Target, a ubiquitin-like domain-containing protein from Lachnoclostridium sp. An196: MDEKMMQRTERGIEMILAEIDVPAMGSKYDVRLDENTPVAQILEELGSFLIPGKEEQNLWLCSYDYERILPFDRTLWQTGIGDGARLLLV

Starting antibody Fv: VH: QVQLQQSGAELMNPGASVKISCKSTGYTFKYSIIEWVKQRPGHGLEWMGEILPQLGFVNHNEKFKGKAIFTADASSNTAYMELSSLTSEDSAVYYCARREAGNFYLLTYWGQGTLVTVSA VL: DVLMTQTPLSLPVSLGDQASISCRSSQTFVYSNGNNRLEWYLQKPGQSPKLLIYKVSNRASGVPDRVSGSGSGTDFTLKISRVEAEDLGVYYCFQSISFTYTFGGGTKLEIK

Modelled complex:
Amino acid sequence: MDEKMMQRTERGIEMILAEIDVPAMGSKYDVRLDENTPVAQILEELGSFLIPGKEEQNLWLCSYDYERILPFDRTLWQTGIGDGARLLLV
Amino acid sequence: QVQLQQSGAELMNPGASVKISCKSTGYTFKYSIIEWVKQRPGHGLEWMGEILPQLGFVNHNEKFKGKAIFTADASSNTAYMELSSLTSEDSAVYYCARREAGNFYLLTYWGQGTLVTVSA
Amino acid sequence: DVLMTQTPLSLPVSLGDQASISCRSSQTFVYSNGNNRLEWYLQKPGQSPKLLIYKVSNRASGVPDRVSGSGSGTDFTLKISRVEAEDLGVYYCFQSISFTYTFGGGTKLEIK
């Protein structure tokens, strides 16, 4: 279950729990994310942690709930992503 | 080998709508992203937005929100862009381009372009 | 939006010359690894654009060694060490890391 649980705690009160669908790994992961971190930084961290060895890839983070590709330079909070979000990493 | 084939040139009246297609051959859309790009004569390239065709998820340049609508039919490997309320400002060549997504090294492929001319 | 300013707008050269094209962004890209998702495209007359450089400095497949990219922060450069006829056309830088992706205004590489 370590693949399904990943925690990143800075202050606790700004963290959300999201389910991230990662088709490249054939799995979904429960991940704690800082809602005040830009999507681009989240992508770099998730790509590095969840898809190791893919240093040249481009990645997108999408919301199943909003049916959108998330803008890279916005935070999760700015895009409306909150606790319990269903996300796609492609 | 990936190829993107766009629909043919369009001559349109002001106020009309037009729908441009972009068909991918030789490789499925699965988790790829299609970018839409506008090029007016003498104005260079302008990014309009993108779509994840497998699920229909989009991201728009705010300038084109309300002007352009992006859709896709994943079963036919075709992405679409519809332009509404056409004016002379919409006269341009429109490109689709594909970025590889996920676990792969990225190659960008471009369609041949679709000329839209809106009569004055 | 991030404004990408290219200079020069026109770059006349002789075959065999070195060419250097500048692209400056209005914002610093704030990531741990810097300036990812900055690309260079070449559009030859009558053709679609073609990817030359991705992630600032990586050459796309089939791009010759004489074409290179570099830069960091807000300043990026494309260099061609020895211009050949196949290099002529309009070069665009492109960023896909801000909320709205933007192209530079273009630089026309042409024969004197």

The site spanned the target's strand residues Trp60, Cys62, Ile69 and Val90, and loops bearing Asn58, Tyr64 and Pro71 through Arg74. Heavy- and light-chain residues carry H: and L:, numbered sequentially along each chain; target residues have no prefix. Every structure, and every gain or loss, was computed rather than measured. Each trial was compared with its parent sequence, the best design up to that point.

The first trial combined H:Tyr31Met, H:Ile51Pro, H:Phe57Tyr and H:Asn103Asp. H:Tyr31 had packed against Pro23 and Val90, and H:Phe57 against Cys62, Ser63, Tyr64, Glu67 and Arg68; H:Ile51 grazed Ile69, and H:Asn103 lacked a stable partner. The predicted effect was strongly negative. No reliable pose emerged, and no single mutation could be blamed.

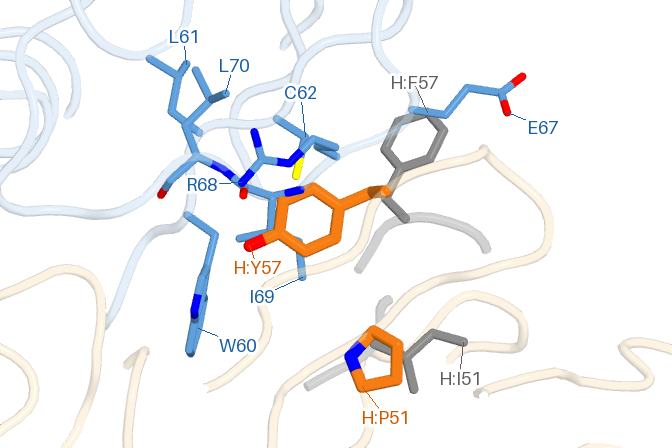
H:Phe57Tyr and H:Ile51Pro overlaid on the parent pose near Cys62, Glu67 and Ile69, with old side chains gray, new ones orange and target residues blue. The close-ups each come from a single predicted structure, whose polar contacts are dashed; the text goes by what most predictions agree on, which may be fewer bonds.

H:Ile33Leu altered a CDR-H1 residue resting on Trp60. The variant underperformed in silico. Leucine reached both Trp60 and Ile69, but H:Tyr105 left Glu56. Branching may matter here as much as hydrophobicity.

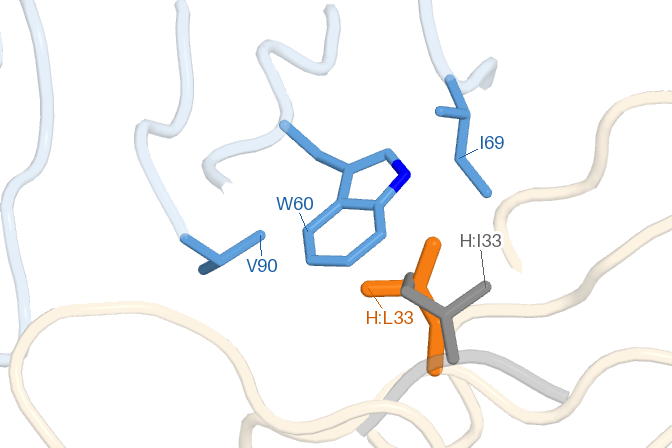
H:Ile33Leu with Trp60, Ile69 and Val90.

H:Tyr31Gly removed the ring lying against Pro23 and Val90, and was predicted to weaken binding. Glycine only brushed Val90, probably leaving this nonpolar patch uncovered.

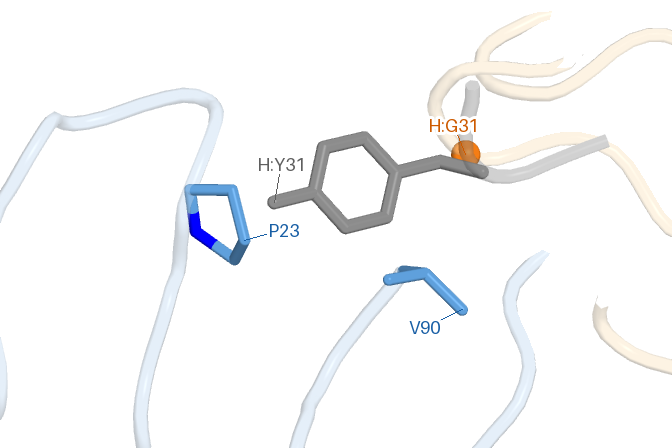
H:Tyr31Gly with Pro23 and Val90.

H:Val58Lys changed a CDR-H2 residue whose backbone hydrogen-bonded to that of Ile69. This was a better predicted binder and became the parent sequence. The backbone bond now went to Glu67, while H:Ile33 gained Ile69 and L:Tyr31 gained Asp73. A positive charge may suit this acidic target, although no salt bridge appeared.

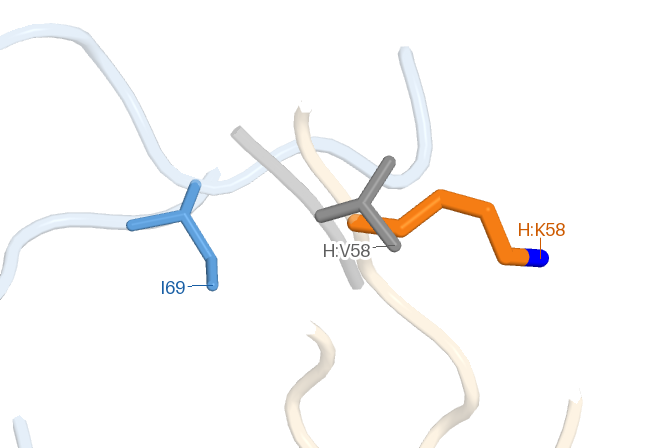
H:Val58Lys beside Ile69.

Next came H:Phe57Tyr, H:Asn59Val, H:Ala101Asp and L:Asn35Trp. H:Phe57 had covered the Cys62–Arg68 patch, H:Asn59 had packed on Ile69 and hydrogen-bonded to its backbone, and H:Ala101 had met Trp60; L:Asn35 made no lasting contact. The set was predicted to diminish binding sharply. The complex could not be modelled with confidence. Both this set and the first contained H:Phe57Tyr, but neither isolated it.

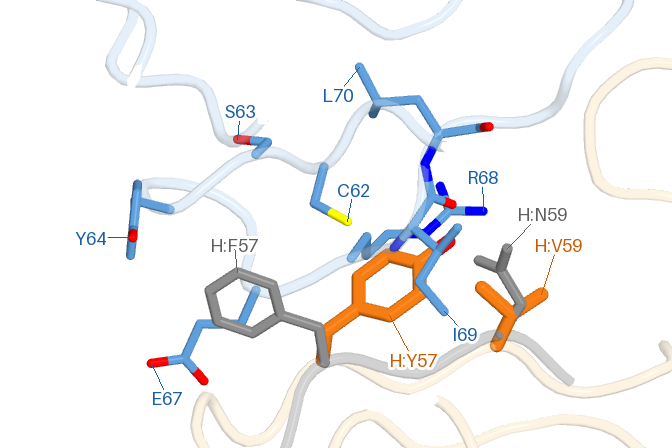
H:Phe57Tyr and H:Asn59Val overlaid on the parent pose near Cys62, Tyr64 and Ile69.

H:Asn59Tyr replaced the amide bonded to the Ile69 backbone. The result was a far poorer predicted binder. Tyrosine packed on Pro71 instead, and hydrogen bonds from H:Tyr105 to Glu56 and L:Arg37 to the Leu59 backbone disappeared. The ring apparently could not reproduce the small amide's fit.

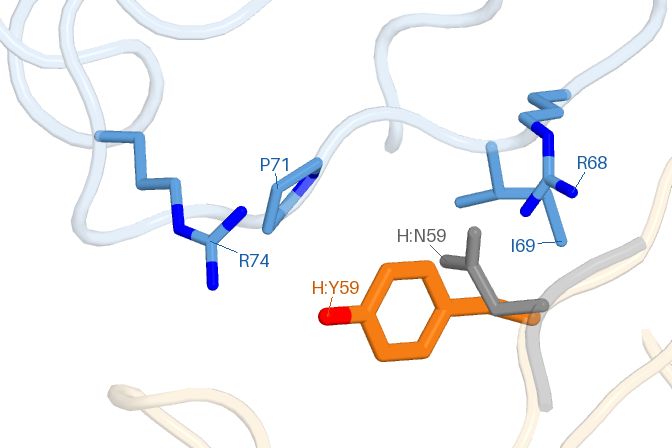
H:Asn59Tyr with Ile69, Pro71 and Arg74.

H:Phe57Trp, H:Leu106Trp, L:Tyr31Phe and L:Ser98Ala were tried together. H:Phe57 had occupied its Cys62–Arg68 patch and L:Tyr31 had touched Pro38 and Asp73, while H:Leu106 and L:Ser98 skimmed Asn58 and Asp73, respectively. The predicted effect was negative. H:Trp57 added Leu88 and H:Trp106 spread across Glu56 to Asn58, but L:Phe31 lost Asp73, H:Leu55 lost Tyr64, and H:Lys58 lost its bond to Glu67. The bulkier rings may have unsettled existing contacts.

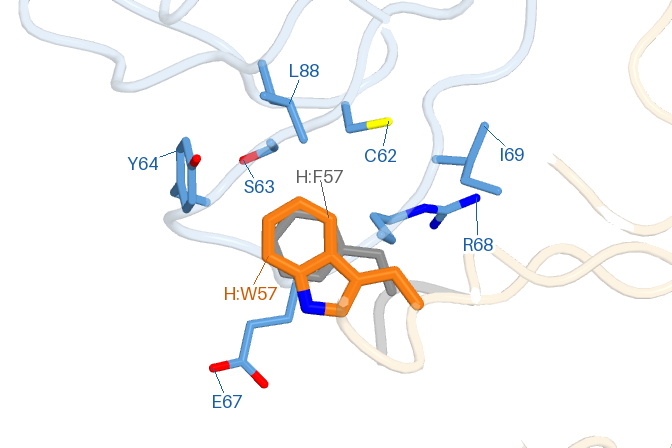
H:Phe57Trp with Cys62, Tyr64, Arg68 and Leu88.

H:Tyr31Arg replaced a ring that now packed on Pro23, Leu88 and Val90. It underperformed badly in silico. Arginine made only glancing contact with Pro23 and Val90. As with glycine, lost nonpolar packing was the likely cause, perhaps compounded by charge.

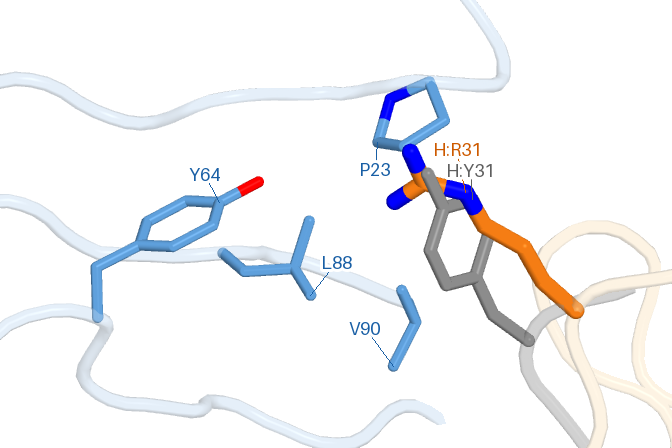
H:Tyr31Arg with Pro23, Leu88 and Val90.

H:Phe57Glu exchanged the ring spanning Cys62, Ser63, Tyr64, Glu67 and Arg68 for a carboxylate. Binding was predicted to weaken greatly, and no dependable pose was found. Glutamate presumably gave up broad packing while bringing negative charge near Glu67.

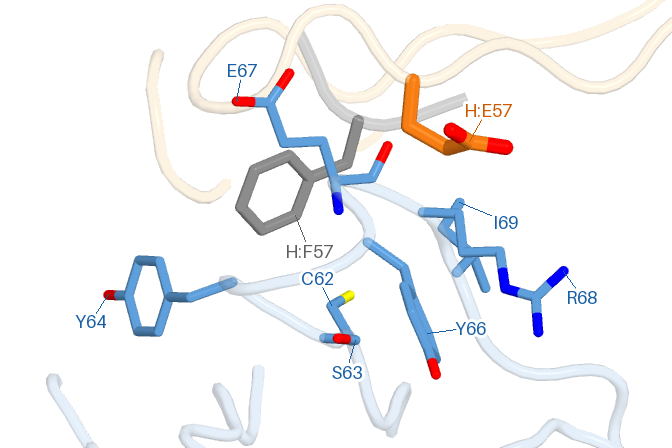
H:Phe57Glu with Cys62, Tyr64, Glu67 and Arg68.

In CDR-L1, L:Tyr31His changed the residue lying on Pro38 and Asp73, giving a poorer predicted binder. Histidine merely grazed Ala40, although L:Asn33 picked up Glu44. The smaller ring seemed unable to bridge the original partners.

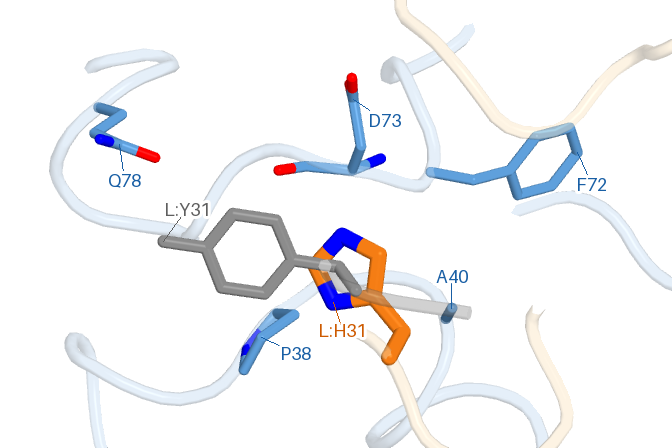
L:Tyr31His with Pro38, Ala40 and Asp73.

Another trial joined H:Phe29Met, H:Phe57Leu, H:Leu106Phe and L:Ile97Thr. Of the old residues, only H:Phe57 had packed firmly; H:Leu106 skimmed Asn58, L:Ile97 skimmed Phe72 and Asp73, and H:Phe29 had no consistent partner. The combination was predicted to diminish binding. H:Leu57 kept Cys62, Glu67 and Arg68 but missed Ser63 and Tyr64, and L:Val30 displaced L:Tyr31 at Pro38 and Asp73. Reduced coverage by leucine may have contributed.

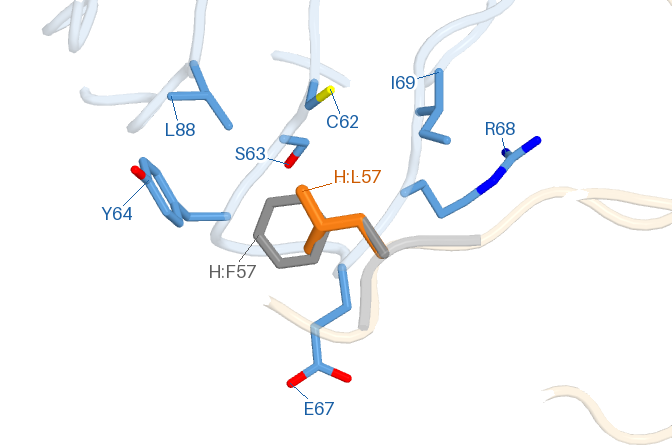
H:Phe57Leu with Cys62, Ser63, Tyr64 and Arg68.

H:Ala101Asp, now tried alone, altered the CDR-H3 residue against Trp60. Its predicted effect was negative. Aspartate held no stable contact, probably because a charged group gains little beside the largely nonpolar indole.

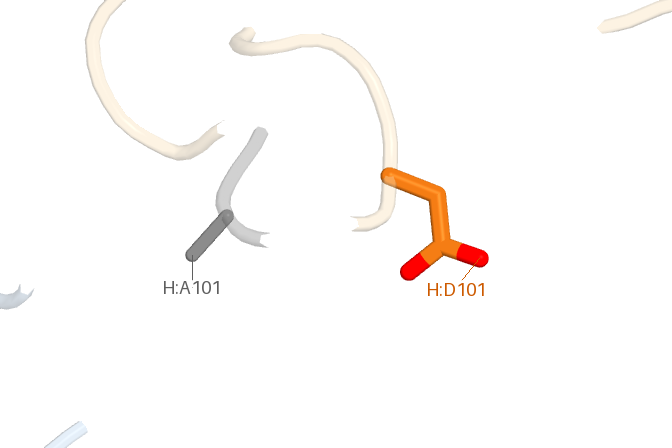
H:Ala101Asp, with the parent overlaid on the variant's pose and no target residue near enough to draw.

H:Asn59Asp swapped the amide bonded to Ile69 for a similarly shaped acid. It underperformed in silico. Aspartate only brushed Arg68, Ile69 and Pro71. Together with the tyrosine result, this suggested a need for a compact hydrogen-bond donor.

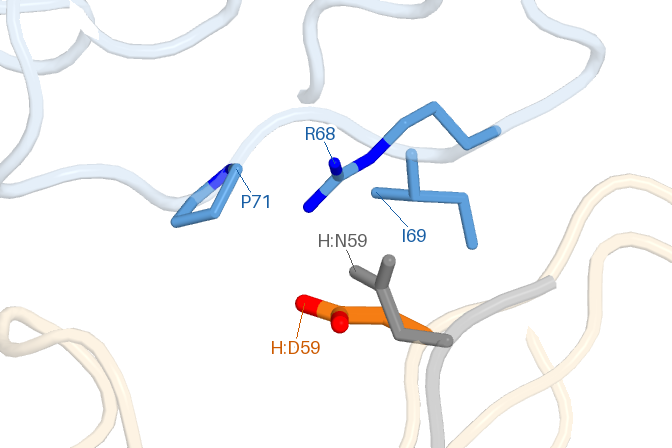
H:Asn59Asp with Arg68, Ile69 and Pro71.

H:Phe104Ser changed a CDR-H3 residue with no persistent target contact. It was predicted to boost binding and was carried forward. Serine lightly touched Gln57, and L:Tyr101 gained a hydrogen bond to the Phe72 backbone. The bond from H:Tyr105 to Glu56, also lost in several poorer variants, vanished and so appeared dispensable. Shedding an unused ring may have helped, but the contacts offered no clear explanation.

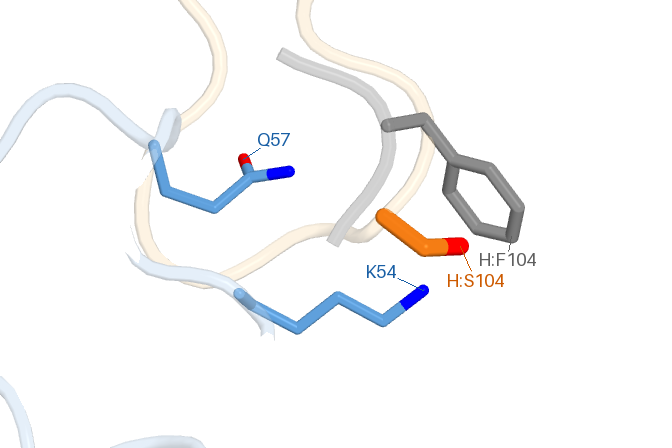
H:Phe104Ser with Lys54 and Gln57.

H:Ala101Pro, H:Tyr105Pro, L:Ile97Leu and L:Phe99Tyr followed as a set. H:Ala101 had by now only grazed Trp60 and Val90, and H:Tyr105 Gln57; L:Ile97 had packed on Phe72, while L:Phe99 lay on Pro71 and bonded through its backbone to Asp73 and Arg74. The variant outperformed its parent in silico, and all four mutations were kept. H:Pro101 packed on Trp60 and Val90, H:Pro105 brushed Asn58, and L:Tyr99 lay on Pro71 and Arg74, retaining the Asp73 bond. New backbone pairings joined L:Leu97 to Asp73 and H:Gly102 to Asn58. The prolines may have steadied CDR-H3, though no mutation could be credited individually.

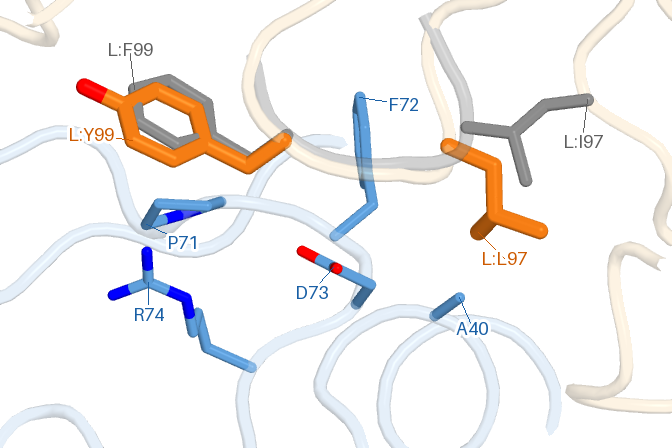
L:Phe99Tyr and L:Ile97Leu with Pro71, Phe72, Asp73 and Arg74.

The best design overall carried H:Val58Lys, H:Ala101Pro, H:Phe104Ser, H:Tyr105Pro, L:Ile97Leu and L:Phe99Tyr. It was a far better predicted binder than the start, with a confidently modelled interface.

Final sequence: VH: QVQLQQSGAELMNPGASVKISCKSTGYTFKYSIIEWVKQRPGHGLEWMGEILPQLGFKNHNEKFKGKAIFTADASSNTAYMELSSLTSEDSAVYYCARREPGNSPLLTYWGQGTLVTVSA VL: DVLMTQTPLSLPVSLGDQASISCRSSQTFVYSNGNNRLEWYLQKPGQSPKLLIYKVSNRASGVPDRVSGSGSGTDFTLKISRVEAEDLGVYYCFQSLSYTYTFGGGTKLEIK

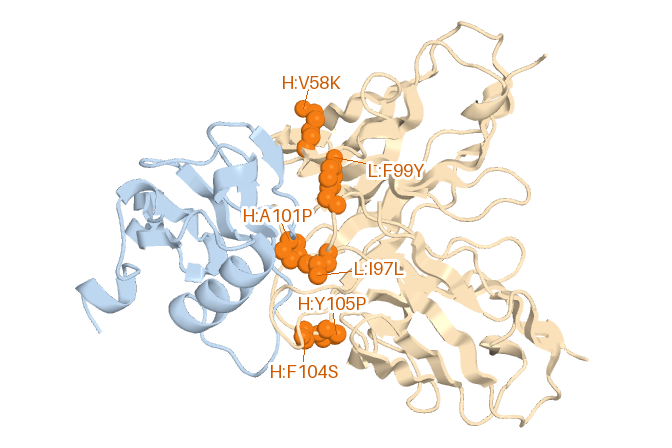
The final complex, with the target pale blue, the binder pale orange and the changed side chains as orange spheres.

Against this target, the predictions favored aromatic anchors: H:Tyr31 over Pro23, Leu88 and Val90, H:Phe57 across Cys62, Tyr64 and their neighbors, and L:Tyr31 between Pro38 and Asp73. Trp60 was best served by compact nonpolar residues, H:Ile33 and, within a combined change, H:Pro101. The strand around Ile69 suited H:Lys58, paired through its backbone, and the small neutral amide of H:Asn59. Serine was preferred to phenylalanine at H:104, and CDR-L3 held Pro71 through Arg74 with aromatic packing and backbone hydrogen bonds. The predictions disfavored acids at H:57, H:59 and H:101, a bulky ring at H:59, and smaller or charged replacements for the aromatic anchors.